Scientist: The target is a lipid/polyisoprenoid-binding YceI-like domain-containing protein from Bacteroidota.

Target sequence: MTQWNIDPGHSQIGFKVKHLGIANVSGFFRAFSGTVQTDNENFEHASVTFTLEVQSIDTNNKERDGHLTSNIFFDAAQFPTITFNGVLANDTLKGELTILNNTRPVTLQVEHTGSGIGRFNDHRAGFEINGKINRKDFGLNFHLLNDAGNLIVGDDVKLSGEIELIRL

Starting minibinder: MKYSLKEVFKVGDEARERFPGKVSDEELIRLMLFADDIESAREAFEISIELVKDPEVKAFLEEELKEFEEWVASQ

Backbone model:
Amino acid sequence: MTQWNIDPGHSQIGFKVKHLGIANVSGFFRAFSGTVQTDNENFEHASVTFTLEVQSIDTNNKERDGHLTSNIFFDAAQFPTITFNGVLANDTLKGELTILNNTRPVTLQVEHTGSGIGRFNDHRAGFEINGKINRKDFGLNFHLLNDAGNLIVGDDVKLSGEIELIRL
Amino acid sequence: MKYSLKEVFKVGDEARERFPGKVSDEELIRLMLFADDIESAREAFEISIELVKDPEVKAFLEEELKEFEEWVASQ
């Protein structure tokens, strides 16, 4: 078993939600960590542990970030982290995602984008991760329709990750 | 009241403070999360006004929308 760590300096964790059916509000979580344990270079059946800090949310708007971290949404004072534990196999990452006090199974799509061995046998591996969750499964329950029944804020949250791992 | 797009993000907080128990976060969330430009802010106001049930809160939001539109016209 070889342990790999996420390199936060070369990784990004993002999300996106639709506003008014045509625009997206997007953001990143700027502070996170994670480990991957595997016995092969193809990351078959690799064990994944991941944590992000809710307070690191960045939607390029400090007022919105404050509302997202307050008790009307993520409630960072009580639930400072979002966590994931799962298994990477081929092109899927299956596991349990915890937001607030709610743990739900999720399946994310993964592309292994490449690996590199440096001059000093410094091993790195790259991944693109994409997926979708329904925010209501995690207790983020806002019915956001106008009187005509048109959806104003979508239930789906698109998740994305550009991840670089460093072998320990 | 001097308006900007950043001030729109604060309107929901003021409504909650002034009218405790008369408005829900669900009724205000668009003003708190989705007022990135003038058109989105206008829509957030209009939808929140439509959804709010308490007439005092509704009147407050209508006055805030009026002040917002005056600011827009001055741009």
């Amino acid at each position: 078993m070889t342990q790999w760590n996420i390199d936060p300096g070369h990784s990004q964790i993002g999300f996106k939600v639709k506003h008014l059916g045509i625009a997206n509000v997007s953001g990143f979580f700027r502070a996170f960590s994670g480990t991957v344990q595997t016995d092969n270079e193809n990351f078959e059946h690799a064990s994944v542990t991941f944590t992000l800090e809710v307070q690191s949310i960045d939607t390029n708007n400090k007022e919105r970030d404050g509302h997202l971290t307050s008790n009307i949404f993520f409630d960072a004072a009580q639930f400072p982290t979002i966590t994931f534990n799962g298994v990477l196999a081929n092109d899927t990452l299956k596991g349990e995602l915890t937001i607030l006090n709610n743990t739900r199974p999720v399946t994310l799509q993964v592309e292994h984008t490449g690996s590199g061995i440096g001059r000093f046998n410094d091993h790195r591996a790259g991944f693109e991760i994409n997926g979708k969750i329904n925010r209501k499964d995690f207790g983020l329950n806002f019915h956001l329709l106008n009187d005509a029944g048109n959806l104003i804020v979508g239930d789906d949250v698109k998740l994305s990750g550009e991840i670089e791992l460093i072998r320990l | 009241m001097k308006y900007s797009l950043k001030e729109v993000f604060k309107v929901g907080d003021e409504a909650r403070e002034r009218f405790p128990g008369k408005v829900s976060d669900e009724e205000l969330i668009r003003l708190m999360l989705f007022a990135d430009d003038i058109e989105s802010a206008r829509e957030a106001f209009e939808i929140s006004i439509e959804l709010v049930k308490d007439p005092e809160v509704k009147a407050f939001l209508e006055e805030e929308l009026k002040e917002f539109e005056e600011w827009v016209a001055s741009q």

Colleague: None of these binders has been made or assayed, so every structure and outcome is a prediction.

Scientist: What happens on mutating the binder's leucine 33 to arginine, in helix 2?

Colleague: That is predicted to be strongly deleterious. Leu33 rests against the target's Arg64 and Leu68, and its backbone hydrogen-bonds to Arg64. With arginine, the binder cannot be placed reliably. A positive charge probably suits neither the greasy leucine nor the neighboring arginine.

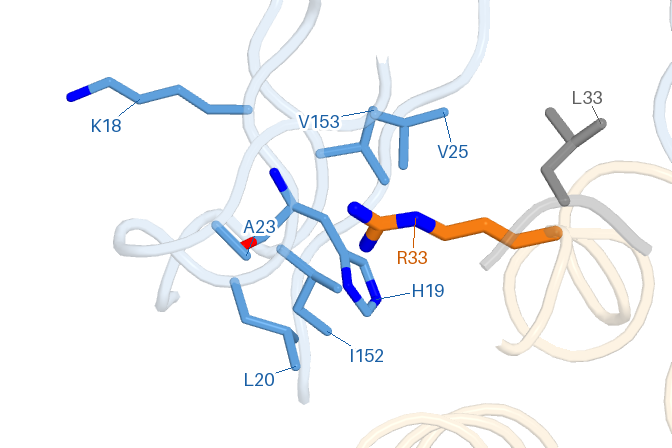
Leucine 33 to arginine, overlaid on the earlier pose near target His19, Val25 and Val153, with the old side chain gray, the new orange and target residues blue. These views use one predicted model apiece and draw its polar contacts as dashes; a bond that most other predictions lack is treated as absent in the text.

Scientist: And the binder's methionine 32 to glutamate, with phenylalanine 34 to leucine?

Colleague: Predicted affinity is far lower, again without a dependable pose. Met32 lies against the target's His67, while Phe34, in the following loop, covers the target's His19, Val25 and Val153. Either change could spoil a nonpolar contact, so the starting design remains the incumbent.

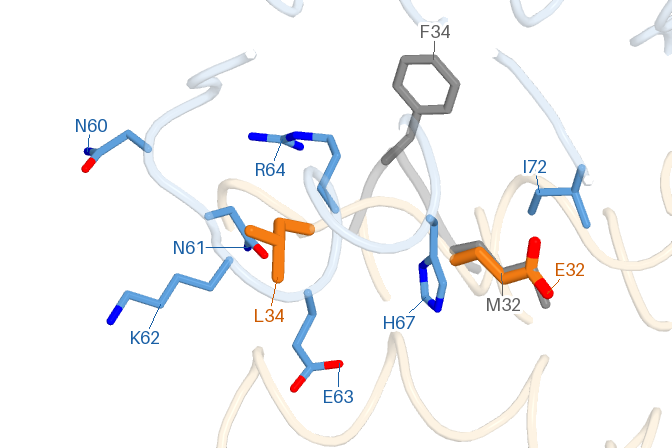
Methionine 32 to glutamate and phenylalanine 34 to leucine, overlaid on the earlier pose near target Arg64, His67 and Ile72.

Scientist: What about arginine 30 to leucine, in helix 2?

Colleague: It is predicted to be beneficial, and becomes the incumbent. Leucine gives up a hydrogen bond to the backbone of the target's Leu144 but still contacts Leu144 and Ile152, greasy residues that presumably prefer an uncharged partner. Nearby, the binder's Met32 gains target Ile72, while its Leu33 loses side-chain contact with Arg64.

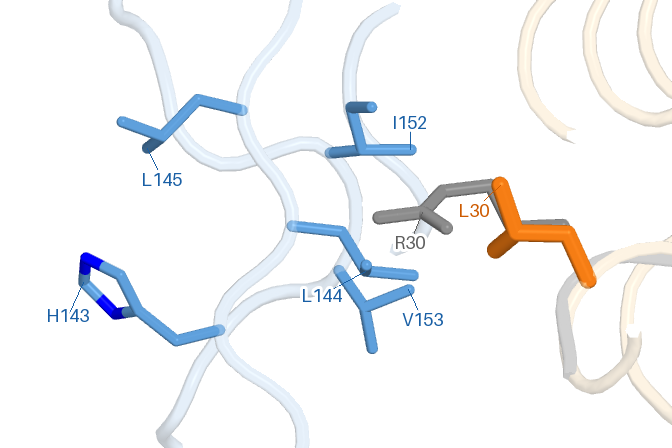
Arginine 30 to leucine, with target Leu144 and Ile152.

Scientist: In helix 1, how do lysine 10 to leucine and aspartate 13 to glutamate fare?

Colleague: Together they are predicted to be harmful. Leu10 still touches the target's Glu63, though without lysine's complementary charge. Asp13 hydrogen-bonds to the target's His67, whereas the longer glutamate only grazes it. Either loss might outweigh any relief from Asp13's like charge near Glu63.

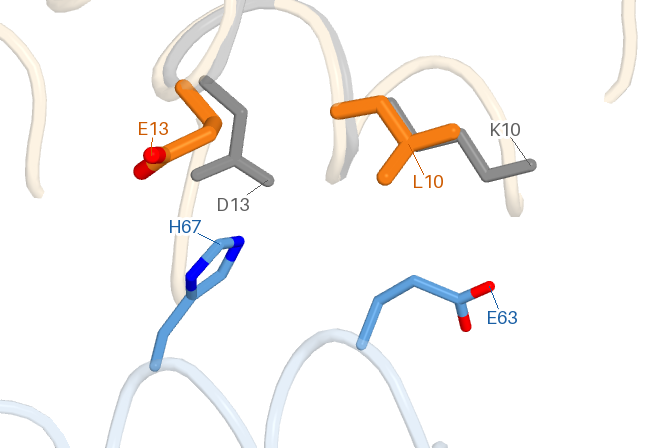
Lysine 10 to leucine and aspartate 13 to glutamate, with target Glu63 and His67.

Scientist: And the binder's own glutamate 67 to leucine, in helix 4?

Colleague: That is predicted to be neutral. Neither side chain has lasting contact with the target, and the incumbent stays.

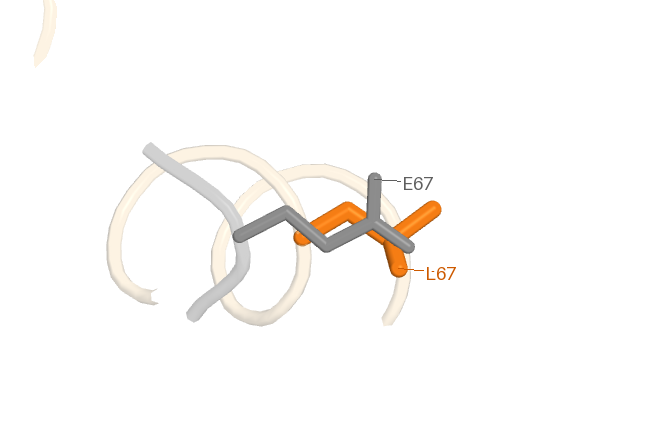
Glutamate 67 to leucine, with no target residue close enough to draw.

Scientist: Suppose phenylalanine 9 goes to leucine and isoleucine 29 to phenylalanine.

Colleague: Predicted affinity falls. In helix 1, Phe9 spans the target's Asn61, Glu63 and Arg64, but leucine reaches only Glu63. In helix 2, Phe29 keeps the target's Phe142 and adds Ile72. Losing the broad ring at position 9 is a plausible cause, though the mutations aren't separated.

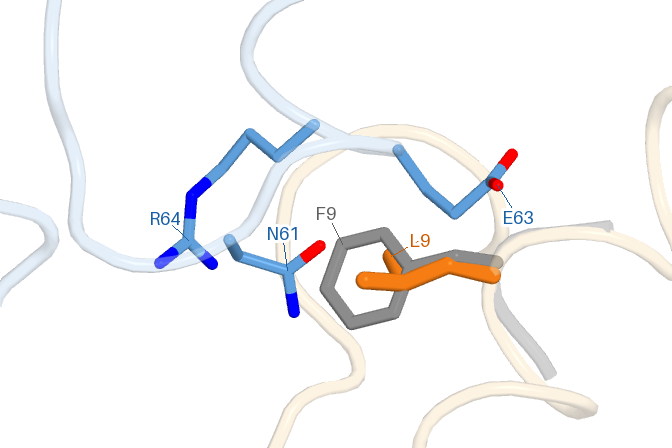
Phenylalanine 9 to leucine, with target Asn61, Glu63 and Arg64.

Scientist: What about aspartate 13 to leucine, with isoleucine 29 to valine?

Colleague: This design is predicted to be deleterious too. Val29 adds the target's Phe73 and Leu144, and other contacts appear, including a backbone hydrogen bond from the binder's Phe9 to target His67. But Leu13 cannot form aspartate's hydrogen bond to His67, and the binder's Met32 loses its backbone bond there. Extra contacts need not mean a better fit.

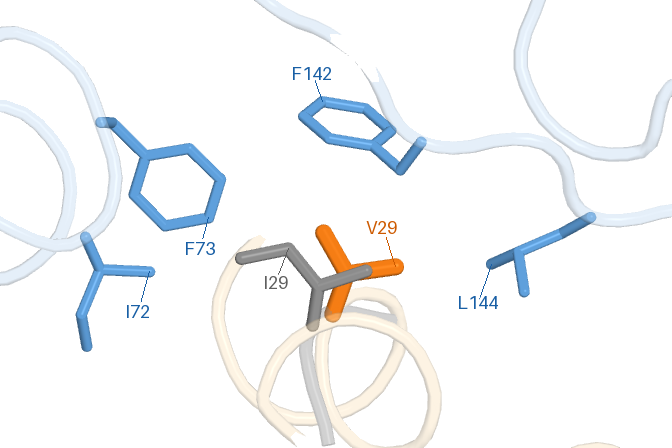
Isoleucine 29 to valine, with target Phe73, Phe142 and Leu144.

Scientist: And leucine 30 back to arginine, with isoleucine 47 to threonine in helix 3?

Colleague: Predicted affinity is lower. Arg30 hydrogen-bonds to the backbone of the target's His143 and keeps Leu144, but both positions let go of the target's Ile152. That fits the earlier preference for Leu30 and suggests Ile152 needs hydrophobic cover.

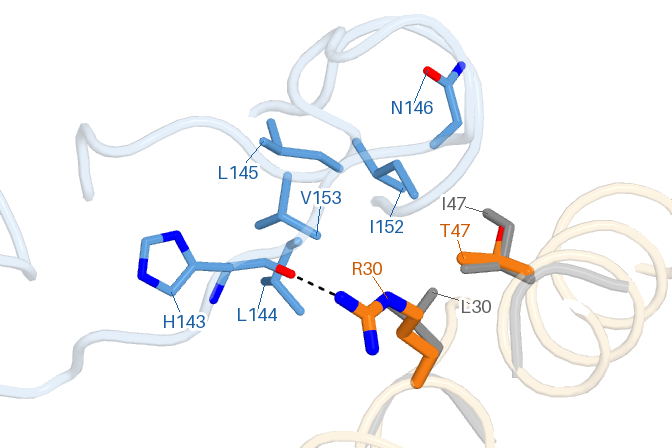
Leucine 30 to arginine and isoleucine 47 to threonine, with target His143, Leu144 and Ile152.

Scientist: How about glutamate 26 to valine and glutamate 50 to arginine?

Colleague: The pair is predicted to be harmful. In helix 2, Glu26 brushes the target's His143 and Leu144, and valine brushes only Leu144. In helix 3, Arg50 removes a like charge near the target's Asp147 but scarcely reaches it. The binder's Glu43 also gains target Leu20. These contacts don't explain the decline.

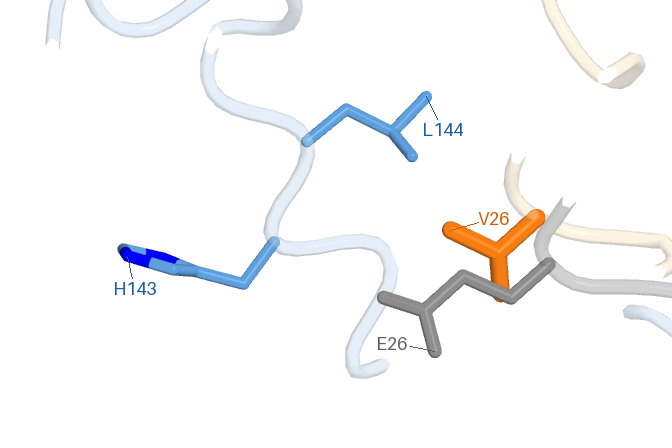
Glutamate 26 to valine, with target His143 and Leu144.

Scientist: What do methionine 32 to phenylalanine and leucine 33 to methionine do?

Colleague: They are predicted to be helpful, giving a new incumbent. Phe32 keeps the target's His67 and Ile72. Met33 keeps Leu68 and trades His67 for Arg64 and Phe73, and both backbone hydrogen bonds persist. The binder's Arg16 and Ile29 also reach target Ile72 and Phe73, respectively. This largely nonpolar patch seems better filled, though neither mutation can take sole credit.

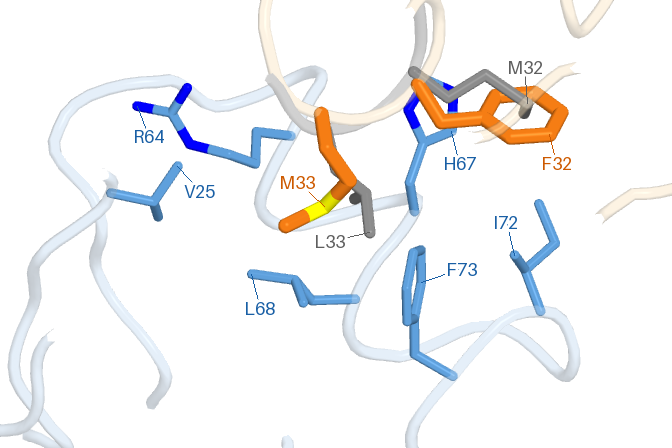
Methionine 32 to phenylalanine and leucine 33 to methionine, with target Arg64, His67, Leu68, Ile72 and Phe73.

Scientist: And glutamate 26 to alanine, with isoleucine 29 to phenylalanine?

Colleague: Predicted affinity is about unchanged, so the incumbent holds. Glu26 now hydrogen-bonds to the backbone of the target's His143; alanine loses that but keeps Phe142. Phe29 adds the target's Val153 to Phe73, Phe142 and Leu144. The binder's Met33 gains target His67, while its Asp25 leaves Ile72. Gains and losses may cancel.

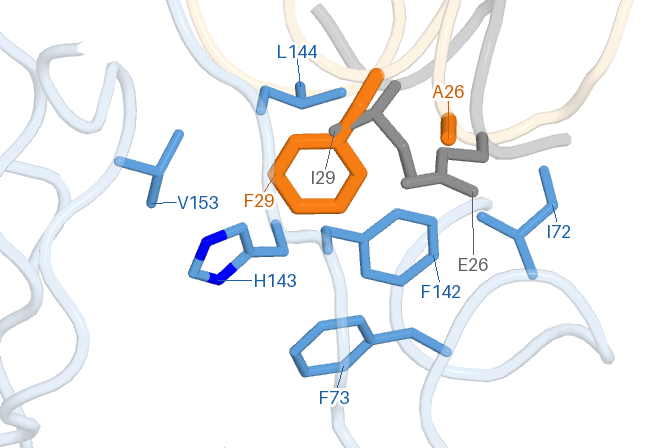
Glutamate 26 to alanine and isoleucine 29 to phenylalanine, with target Phe73, Phe142, His143 and Val153.

Scientist: What about aspartate 36 to glutamate in the loop, with serine 40 to asparagine in helix 3?

Colleague: That is predicted to be deleterious. Glu36 preserves the salt bridge to the target's Arg64, and Asn40 skims the target's His19, where serine had no steady contact. The binder's Lys10 loses target Glu63, but the cause remains unclear.

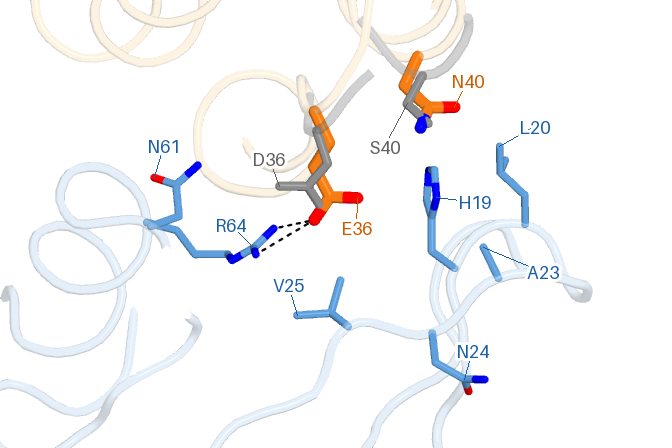
Aspartate 36 to glutamate and serine 40 to asparagine, with target His19 and Arg64.

Scientist: And leucine 51 to isoleucine, also in helix 3?

Colleague: Predicted affinity drops sharply. Leu51 sits against the target's Leu144, and with isoleucine the binding arrangement becomes uncertain. Isoleucine is similarly greasy but branches closer to the backbone, which may disturb the helix or its fit.

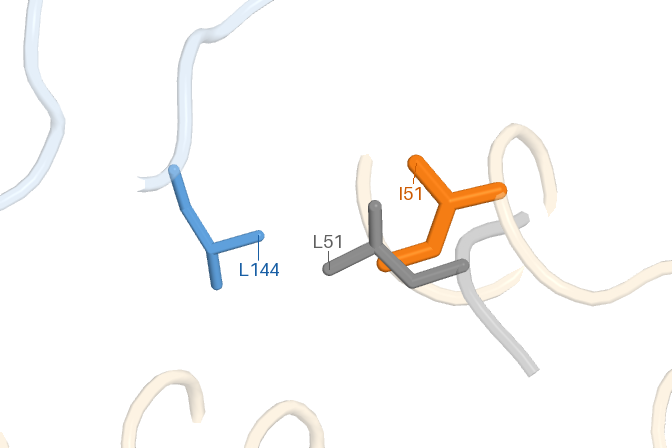
Leucine 51 to isoleucine, with target Leu144.

Scientist: How does glutamate 26 to tyrosine fare?

Colleague: It is predicted to be very harmful, although tyrosine retains the target's Phe142 and the hydrogen bond to His143's backbone. Helix 2 gains contacts with target His67, Phe73 and Leu144, but the binder's Lys6, Phe9 and Arg16 lose target Glu63, Arg64 and Ile72, respectively. Perhaps the bulky ring shifts the binder at helix 1's expense.

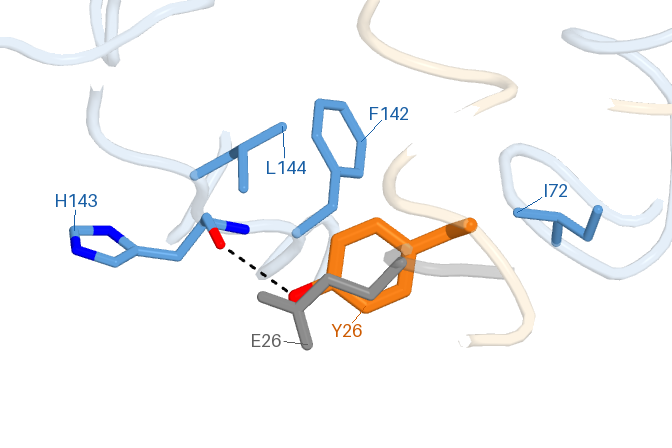
Glutamate 26 to tyrosine, with target Phe142, His143 and Leu144.

Scientist: And glutamate 7 to arginine, in helix 1?

Colleague: That is predicted to be beneficial, and this design takes over as incumbent. Neither residue touches the target steadily, so contacts offer no explanation. Longer-range electrostatics or the binder's own stability could be involved.

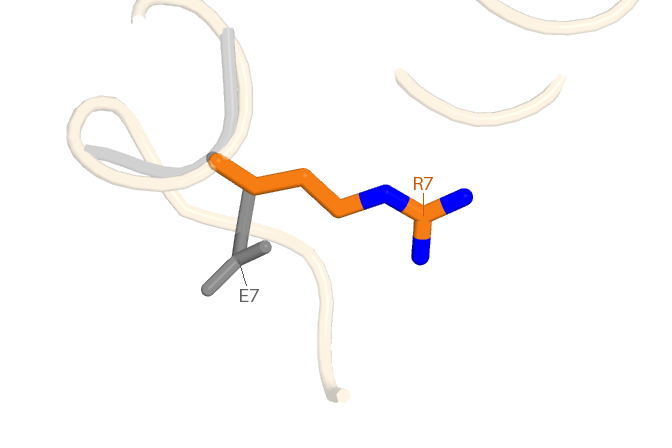
Glutamate 7 to arginine, with no target residue close enough to draw.

Scientist: What does phenylalanine 34 to leucine do alone?

Colleague: It lowers predicted affinity. The ring covers the target's His19, Val25 and Val153, whereas leucine leaves them and only grazes Ala23, so hydrophobicity alone seems insufficient. The loss is smaller than when glutamate accompanied it at position 32, hinting that the charge hurt too, though the surrounding sequence differs.

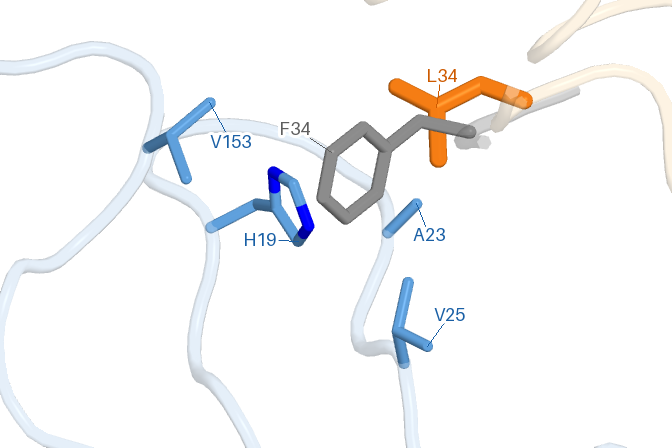
Phenylalanine 34 to leucine, with target His19, Ala23, Val25 and Val153.

Scientist: And aspartate 25 to threonine, with methionine 33 to phenylalanine?

Colleague: Predicted affinity is higher, and both enter the incumbent. Thr25 keeps the target's Ile72 while removing a charge beside it. Phe33 retains the target's Arg64, Leu68 and Phe73, plus the backbone hydrogen bond, and adds His67 and Ile72, although the binder's Ile29 loses Phe73. The ring plausibly fills this patch better, but threonine may contribute too.

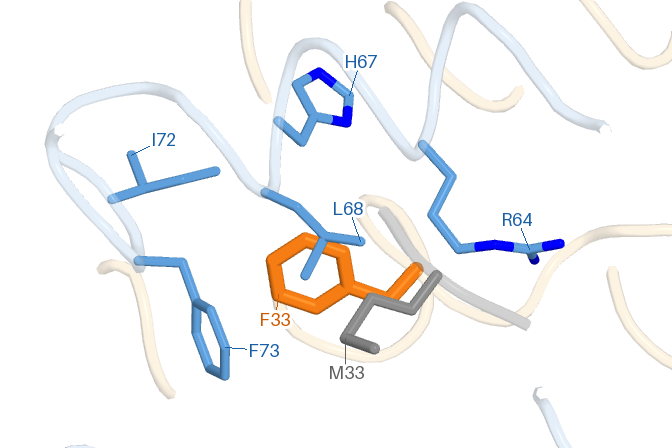
Methionine 33 to phenylalanine, with target Arg64, His67, Leu68, Ile72 and Phe73.

Scientist: Which design is best overall?

Colleague: That one, with far higher predicted affinity than the start and a confidently modelled interface. It carries Arg7, Thr25, Leu30, Phe32 and Phe33.

Final sequence: MKYSLKRVFKVGDEARERFPGKVSTEELILLFFFADDIESAREAFEISIELVKDPEVKAFLEEELKEFEEWVASQ

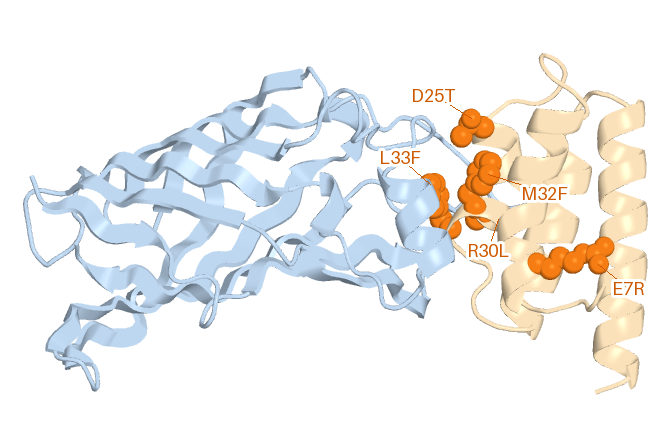
The final complex, with the target pale blue, the binder pale orange and side chains differing from the start as orange spheres.

Scientist: So what does this target want from a binder?

Colleague: The predictions favor a hydrophobic center with aromatic rings at binder positions 32, 33 and 34. Phe32 and Phe33 cover the target's His67 and Ile72, Phe33 extends to Leu68 and Phe73, and Phe34 meets His19, Val25 and Val153. Beside them, the binder's Ile29, Leu30, Ile47 and Leu51 supply aliphatic partners for the target's Phe142, Leu144 and Ile152.

Around that center, they favor keeping the binder's Phe9 against target Asn61, Glu63 and Arg64, its Asp13 hydrogen-bonded to His67, and its Asp36 paired with Arg64, though those positions change only in paired mutations. Arginine is preferred at binder position 7, for unclear reasons.

They argue against arginine at binder positions 30 and 33, probably glutamate at 32, and tyrosine at 26. Even conservative swaps, such as leucine at 34 or isoleucine at 51, lower predicted affinity, so shape appears to matter as well as greasiness.